# Mutating a minibinder against a Bacteroidota STAS domain

The target is a STAS domain-containing protein from Bacteroidota, and the sequence shown may be one domain of it. Its binding site is mostly helical, with a few loop residues, and mixes hydrophobic and charged side chains.

Target sequence: MSVKSKINLKAIPGKGRENKDKEVILILGGELSVENSSQVRDFLLKNLKAFEKFTLRLSDVVAVDLSILQLLQRFIWDAESLKKATMVEFNLSPDIEAFLEKTGFRPLLSLSTNK

The starting binder has 73 residues, forming three helices and a C-terminal tail.

Starting binder: MSKEELFRELIKYANQADKELMKRNPDLDKVEKLLEKQEKIVDKLAGLDKDYFKEAFRKWDANKTDFSMVKAQ

This is the structural model for those sequences.
């Protein structure tokens, strides 16, 4: 009971020669909801600044709400404005996919500047 | 309220939530209440037009600058 909102936020830098392309895989999972939104925000902003090419990977997601969807949309739009490439790799439950469709956010999950 | 008016209200609450989320010390209770208002509008829009959000991707994207970080922060 002491841990009610677990999230997994992990950045895996690319392995090329000193990561010259500044690639990163950003893994987001767990309870992606308003209670954790400050952590998600800080994670996204830090990595947007540090890297140039992103793979957003949502995996083992237990919940998602509109605050997280808006933060993801903000990240993708900010990356586009900075001419940084973004690719999305999502493995979501049917209930979460239905929520994205209901709220109009399903299409953001297929966005890629070079997919 | 018309579908257009409901969508403008949805974007208004979404922008308020985004602005709060980007503060140094966000009031998460305020954000949660804004999310609840957004979800109620989503339900109203779906009740008026079950396909509304099949079109909404273009509506979110077309309102990008009004929703975007430039206007929110």
């Amino acid at each position: 009971m002491s841990v009610k909102s677990k999230i997994n936020l992990k950045a895996i830098p690319g392995k090329g020669r000193e990561n010259k392309d500044k690639e990163v895989i950003l893994i987001l999972g767990g309870e992606l909801s308003v209670e954790n939104s400050s952590q998600v925000r800080d994670f996204l902003l830090k990595n947007l600044k540090a890297f140039e090419k992103f793979t957003l990977r949502l995996s083992d997601v237990v919940a998602v709400d509109l605050s997280i969807l808006q933060l993801l949309q903000r990240f993708i739009w900010d990356a586009e404005s900075l001419k940084k490439a973004t690719m999305v790799e999502f493995n979501l439950s049917p209930d979460i996919e239905a929520f994205l469709e209901k709220t109009g956010f399903r299409p953001l999950l297929s966005l890629s500047t070079n997919k | 309220m018309s579908k257009e008016e409901l969508f403008r209200e949805l974007i208004k609450y979404a922008n308020q939530a985004d602005k709060e989320l980007m503060k140094r010390n966000p009031d998460l209770d305020k954000v949660e209440k804004l999310l609840e208002k957004q979800e109620k509008i989503v339900d109203k829009l779906a009740g008026l037009d079950k396909d509304y959000f099949k079109e909404a991707f273009r509506k979110w994207d077309a309102n990008k600058t009004d929703f975007s970080m430039v206007k929110a922060q």

All structures and effects on binding here are computed, and none is measured. Each mutant is compared with the parent, the best design up to that point. Residues belong to the binder unless marked as the target's.

## V42I and F57Y

What follows from an isoleucine in helix 2 and a tyrosine in helix 3?

Result: Predicted affinity increases, and this mutant becomes the parent. V42 lies against target K102 and T103, while I42 concentrates on T103. Y57 keeps the phenylalanine's contact with target P107 and trades L111 for Q73. A hydroxyl may suit that more polar neighbor, but neither mutation is tested alone.

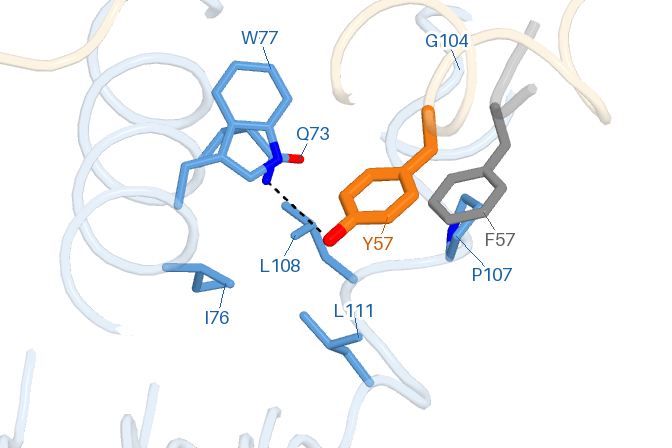
F57Y near target Q73, P107 and L111, with the old side chain gray, the new one orange and target residues blue. Here and below, any dashes link polar atoms that lie close in one sampled model; the description keeps to bonds found in a majority of the models.

## A17S, E32Y, L35F and Q38E

How does a serine in helix 1 combine with three changes in helix 2?

Result: Predicted affinity decreases sharply, with no reliable pose. In the parent, A17 and E32 contribute little contact, but L35 rests on target L66 and S67, and Q38 hydrogen-bonds to target Q70. A rigid ring and a new charge may disturb this patch.

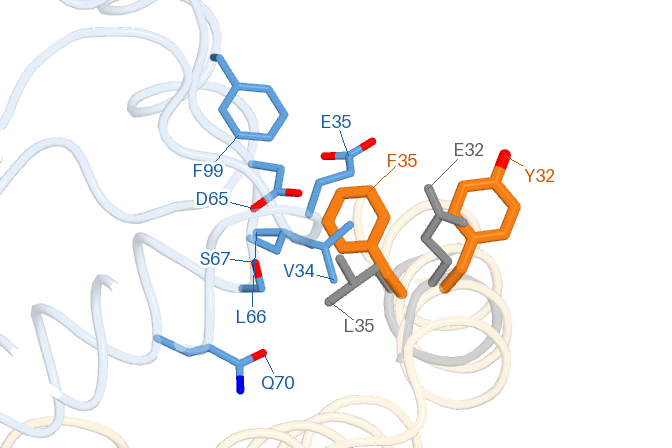
L35F and E32Y near target V34, L66 and S67, with the mutant laid onto the parent's pose.

## M22W, V31R, Q38W and V70R

What do two tryptophans and two arginines do?

Result: The mutant is expected to be a much weaker binder, and its placement is uncertain. All four original residues touch hydrophobic target side chains: M22 meets L45, V31 meets V34, Q38 meets L66, and V70 meets L82. Bulk or charge at any of them could be responsible.

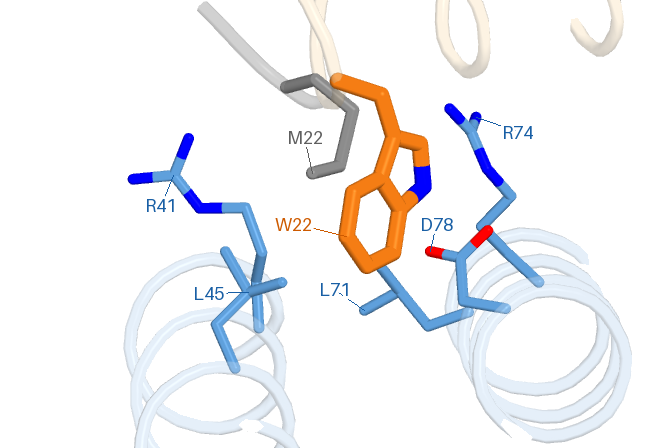
M22W beside target R41, L45 and R74.

## D18W, P26K, A56S and Y57T

How does the binder respond to changes in helix 1, the following loop and helix 3?

Result: There is a large decrease in predicted affinity, and the binder docks differently. W18 contacts target Q73 and L108 in place of the aspartate's salt bridge to R74. K26 pairs with target E80, while S56 and T57 make no steady contact. The new contacts belong to another pose and say little about the original one.

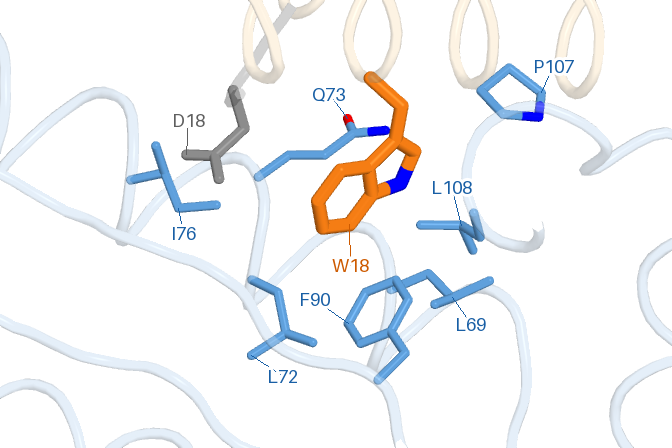
D18W near target Q73 and L108, with the old binder laid onto the new pose.

## P26L, E39M, I42M and F67M

What is the effect of a loop leucine and three methionines?

Result: Predicted affinity decreases. L26 stays peripheral, as the proline is. M39 adds target T103 to its L66 contact, but M42 only grazes T103. M67 loses the phenylalanine's packing on target W77 and its backbone hydrogen bond to R74. Flexible methionines may fill these two places less well than a branched chain and a ring.

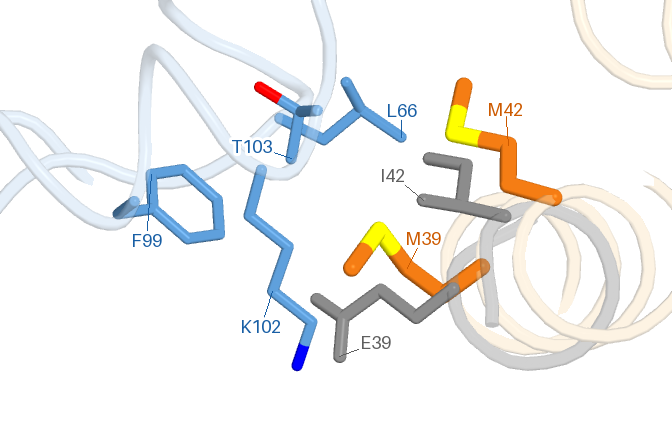
E39M and I42M beside target L66, K102 and T103.

## D18N and M22R

What happens with an amide and a positive charge in helix 1?

Result: A much weaker binder is expected, and no dependable pose emerges. D18N removes the charge that pairs with target R74. M22R puts an arginine where methionine lies among target R41, L45 and R74, so repulsion between like charges is a plausible cause.

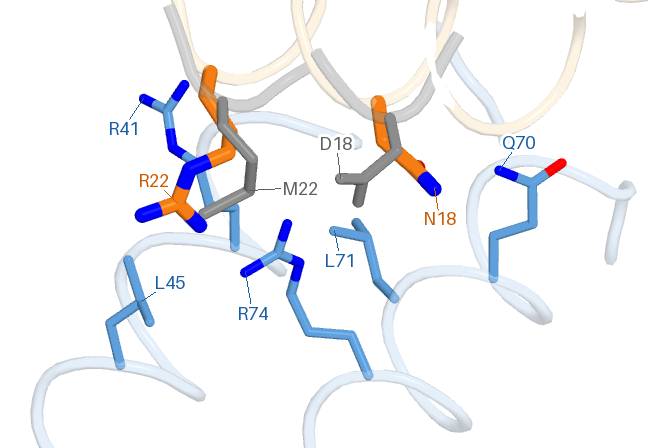
M22R and D18N near target R41 and R74, with the mutant laid onto the parent's pose.

## L21Y, E39M, F53V and F67L

How do four changes across the helices and tail fare?

Result: Predicted affinity decreases greatly. Y21 adds target Q70, L71 and a hydrogen bond to the S67 backbone, and M39 spreads from target L66 to F99, K102 and T103. V53 rests on target T103, which F53 only brushes. L67, however, lets go of target R74 and W77. That loss may matter, though the contacts hardly explain so large a drop.

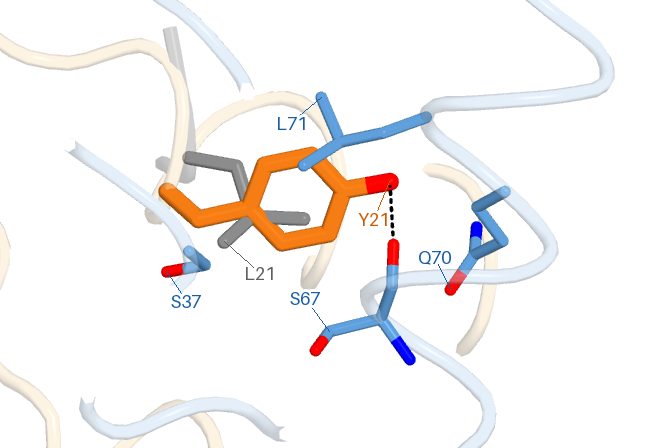
L21Y beside target S67, Q70 and L71.

## A14T, L28F, E32I and F67M

What comes of changing helix 1, the start of helix 2 and the tail together?

Result: This mutant is expected to be a far weaker binder. T14 touches target Q70 but lacks the alanine's backbone hydrogen bond to it. F28 keeps target V34 and loses E35, while I32 gains V34. M67 only skims the target, and Y57 leaves target P107. The added hydrophobic contact apparently cannot offset these losses.

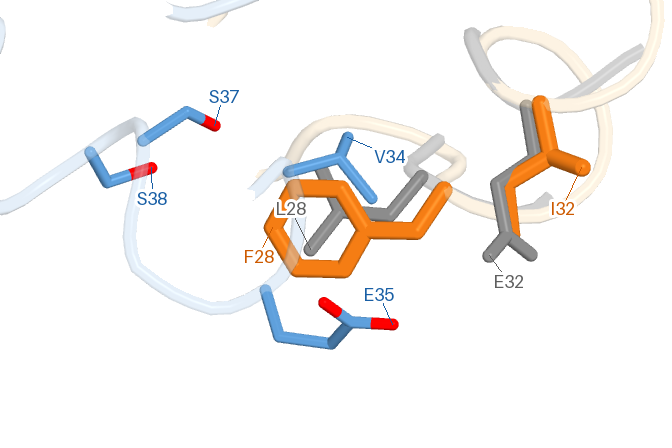
L28F and E32I beside target V34 and E35.

## L35Y and D61V

What do a tyrosine in helix 2 and a valine in the tail do?

Result: Predicted affinity decreases steeply, and the pose is unresolved. D61V removes a hydrogen bond to target W77, although it also removes a negative charge near target E80. As with L35F, a ring replaces the leucine on target L66 and S67, suggesting that aromatics fit poorly there.

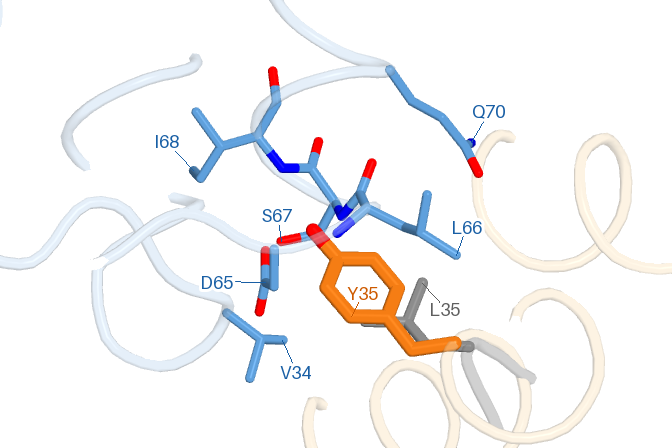
L35Y near target L66 and S67, with the mutant laid onto the parent's pose.

## L28K, L35R, F53P and Y57S

How do two basic residues in helix 2 combine with two smaller ones in helix 3?

Result: The expectation is a weaker binder. K28 trades packing on target V34 and E35 for a hydrogen bond to the E35 backbone. R35 shifts from target S67 toward D65, keeping L66. P53 touches target E101, and S57 bonds to the target G104 backbone. M22 also loses target L45 and R74. Reduced packing, or proline straining helix 3, could explain the decrease.

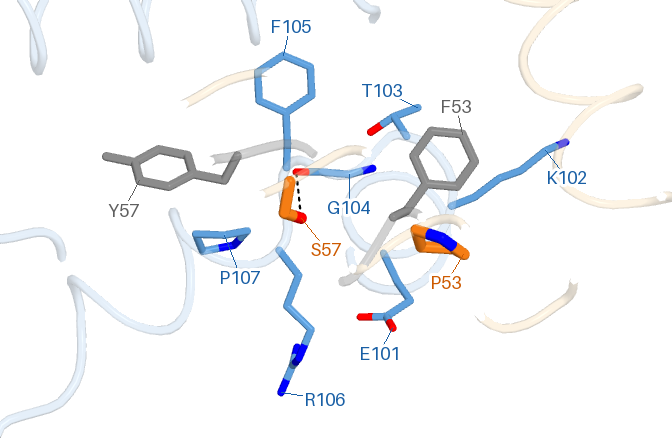
Y57S and F53P near target E101, G104 and P107.

## D18N and I42V

What if the helix 1 asparagine is paired with a return to valine in helix 2?

Result: Predicted affinity decreases. N18 holds target R74 with a hydrogen bond instead of a salt bridge, and V42 again touches target K102 and T103. Either could carry the cost. The drop is milder than with D18N and M22R, which points to R22 as a liability in that pair.

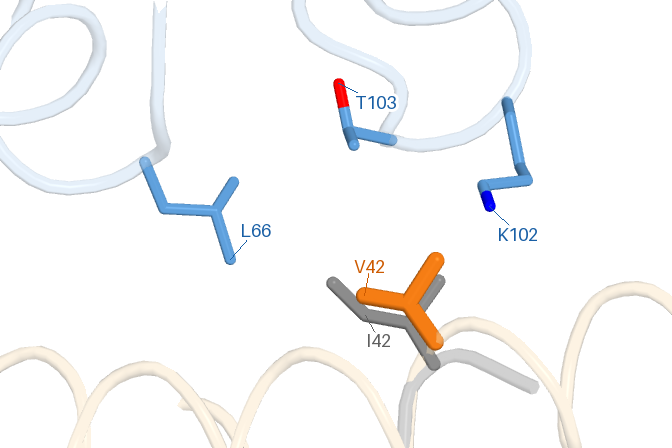
I42V beside target L66, K102 and T103.

## L21E and I42N

What happens when two aliphatic helix residues turn polar?

Result: Predicted affinity decreases by a wide margin, and the binder cannot be placed with confidence. In the parent, L21 lies on target S67 and I42 on target T103. Covering polar groups at these positions probably costs favorable interactions with water without supplying good replacements.

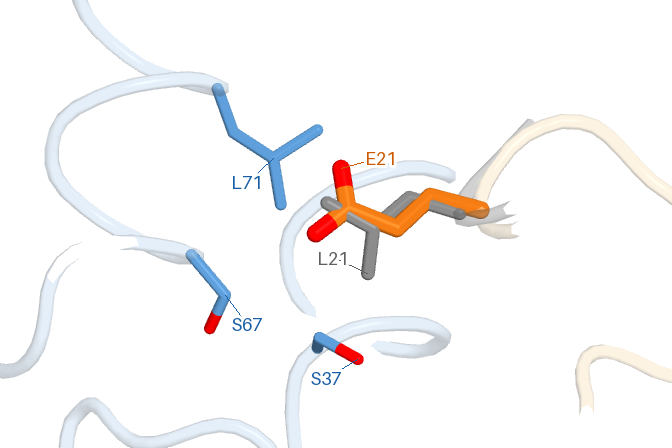
L21E near target S37, S67 and L71, with the mutant laid onto the parent's pose.

## D18G, E32K, F67Y and S68T

How does a mutant with two helix changes and two tail changes fare?

Result: It is expected to be a stronger binder and becomes the parent. K32 packs on target V34 and forms a salt bridge with E35, where glutamate makes no steady contact. Y67 keeps the backbone bond to target R74, packs on R74 instead of W77, and hydrogen-bonds to Q70. T68 preserves the serine's bond to target D78.

G18 gives up the salt bridge to target R74, so that pairing is dispensable here, and T65 now bonds to R74. Glycine may leave room for the tail, but no single mutation can be credited.

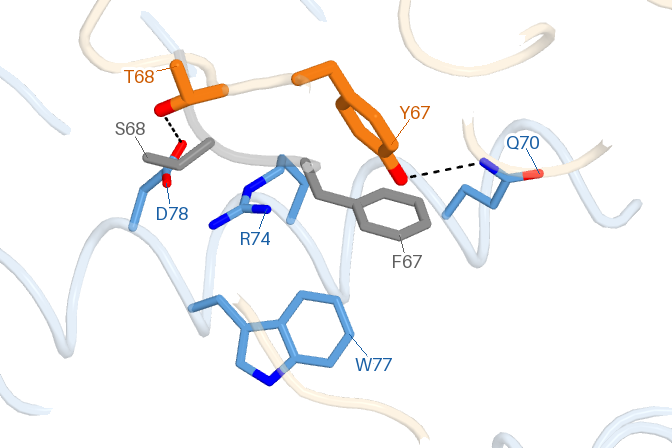
F67Y and S68T beside target Q70, R74, W77 and D78.

## D61H and V70Y

What do two more rings in the tail do?

Result: Predicted affinity is about the same, so the parent stays. H61 packs on target W77, F105 and L108, whereas D61 only brushes W77 in this parent. Y70 keeps the valine's contacts with target D78 and L82 and adds a hydrogen bond to S81. Meanwhile, Y67 and T68 lose their bonds to target Q70 and D78, so gains and losses may cancel.

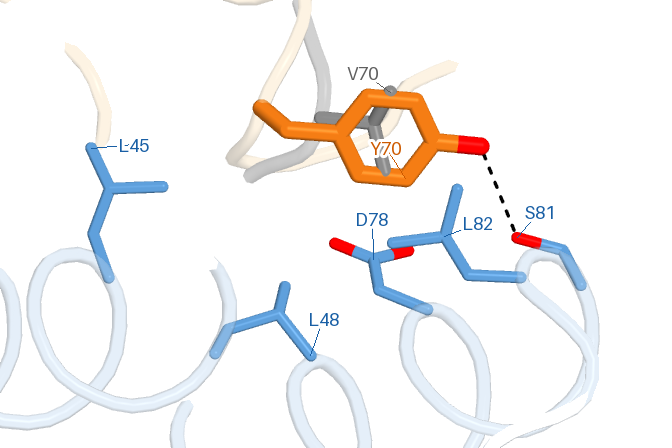
V70Y beside target D78, S81 and L82.

## L35E and Y52W

What is the effect of an acid in helix 2 and a tryptophan in helix 3?

Result: A far weaker binder is expected. The pose shifts, with E35 leaving target L66 and S67 for a salt bridge with R41, and Q38 losing its bond to target Q70. Neither residue at position 52 steadily touches the target, so the loss of leucine is the likelier cause.

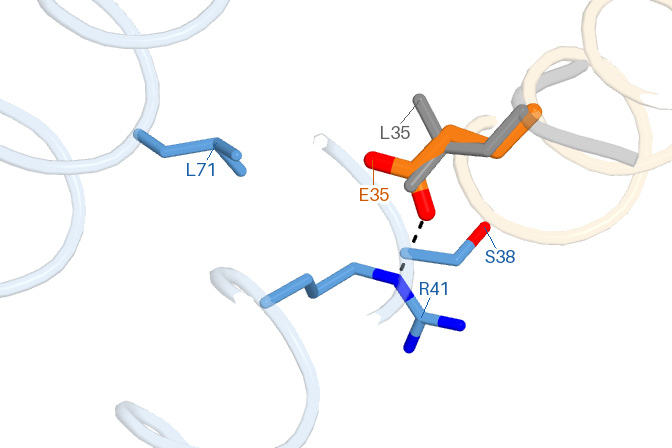
L35E near target S38, R41 and L71, with the old binder laid onto the new pose.

## N15I and L28K

What follows from an isoleucine in helix 1 and a lysine early in helix 2?

Result: Predicted affinity decreases. Position 15 makes no lasting contact before or after. K28 keeps the leucine's contact with target V34 and adds a hydrogen bond to the E35 backbone. In the tail, T65 loses its bond to target R74, while K64 gains a salt bridge to target E80. These contacts offer no clear explanation.

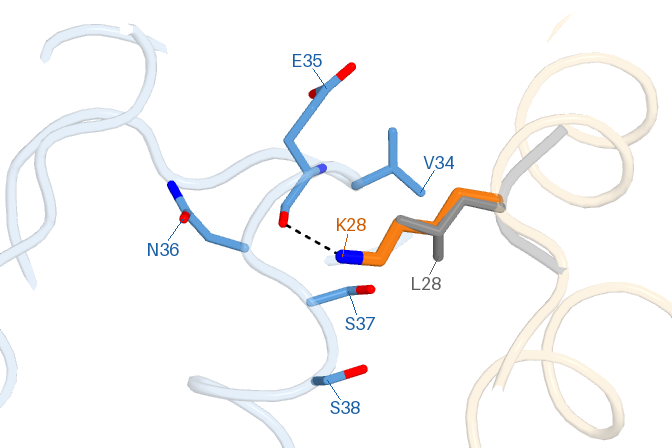
L28K beside target V34 and E35.

## K23R and K32Q

What happens when lysines in the first loop and helix 2 are replaced?

Result: Predicted affinity is essentially unchanged, and the parent is kept. R23 retains the hydrogen bond to target R41, which uses the binder's backbone. Q32 loses the salt bridge to target E35 and most contact with V34, suggesting that this bridge contributes little.

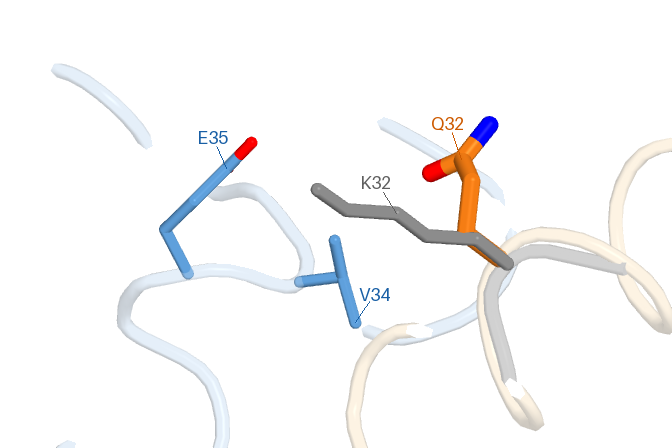
K32Q beside target V34 and E35.

## L21A and K23R

What if that loop arginine comes with an alanine in helix 1?

Result: The mutant is expected to be a weaker binder. Both positions keep their backbone bonds to target R41, but A21 loses the leucine's packing on target S67 and L71. Since K23R is tolerated alongside K32Q, the missing leucine side chain probably accounts for the decrease.

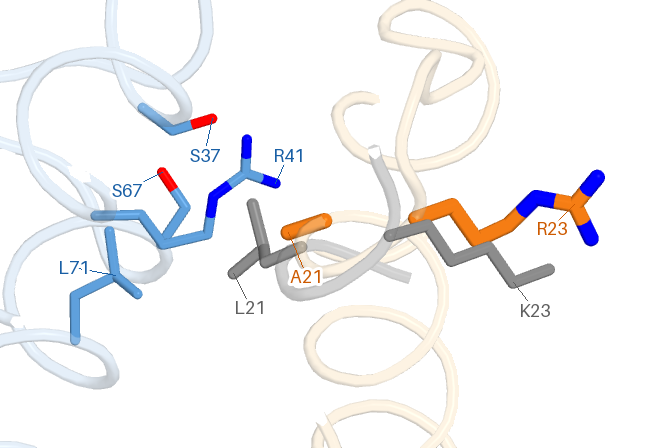
L21A and K23R near target R41, S67 and L71.

## The final design

The best design carries V42I and F57Y together with D18G, E32K, F67Y and S68T. Its predicted affinity is far higher than that of the starting binder, and its interface is modelled with confidence.

Final binder: MSKEELFRELIKYANQAGKELMKRNPDLDKVKKLLEKQEKIIDKLAGLDKDYFKEAYRKWDANKTDYTMVKAQ

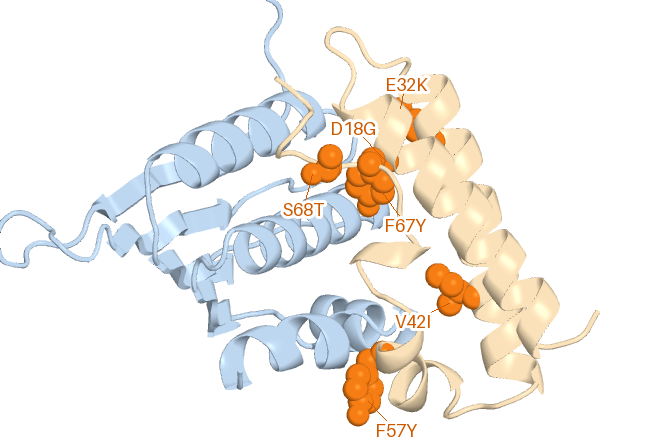
The final complex, with the target pale blue, the binder pale orange and side chains that differ from the start as orange spheres.

## What this target wants

The predictions favor medium-sized aliphatic side chains across the helical interface: L21 on target S67 and L71, L35 on target L66 and S67, and I42 on target L66, K102 and T103. They also favor keeping L28 and V31 against target V34, M22 beside target R41, and Q38 and the A14 backbone bonded to target Q70.

In helix 3 and the tail, the favored design has aromatics at 53, 57 and 67, with Y67 engaging target Q70 and R74, and a hydroxyl at 68 for target D78. There appears to be some freedom at 23, 32, 61 and 70, and position 18 need not be acidic.

The predictions argue against rings or charges at 35, shrinking or charging 21, arginine at 22, lysine at 28, and replacing the ring at 67 with an aliphatic chain. Because every mutant combines mutations, these preferences remain inferences. Across them, preserving the existing packing tends to serve predicted affinity better than adding a hydrogen bond or salt bridge at its expense.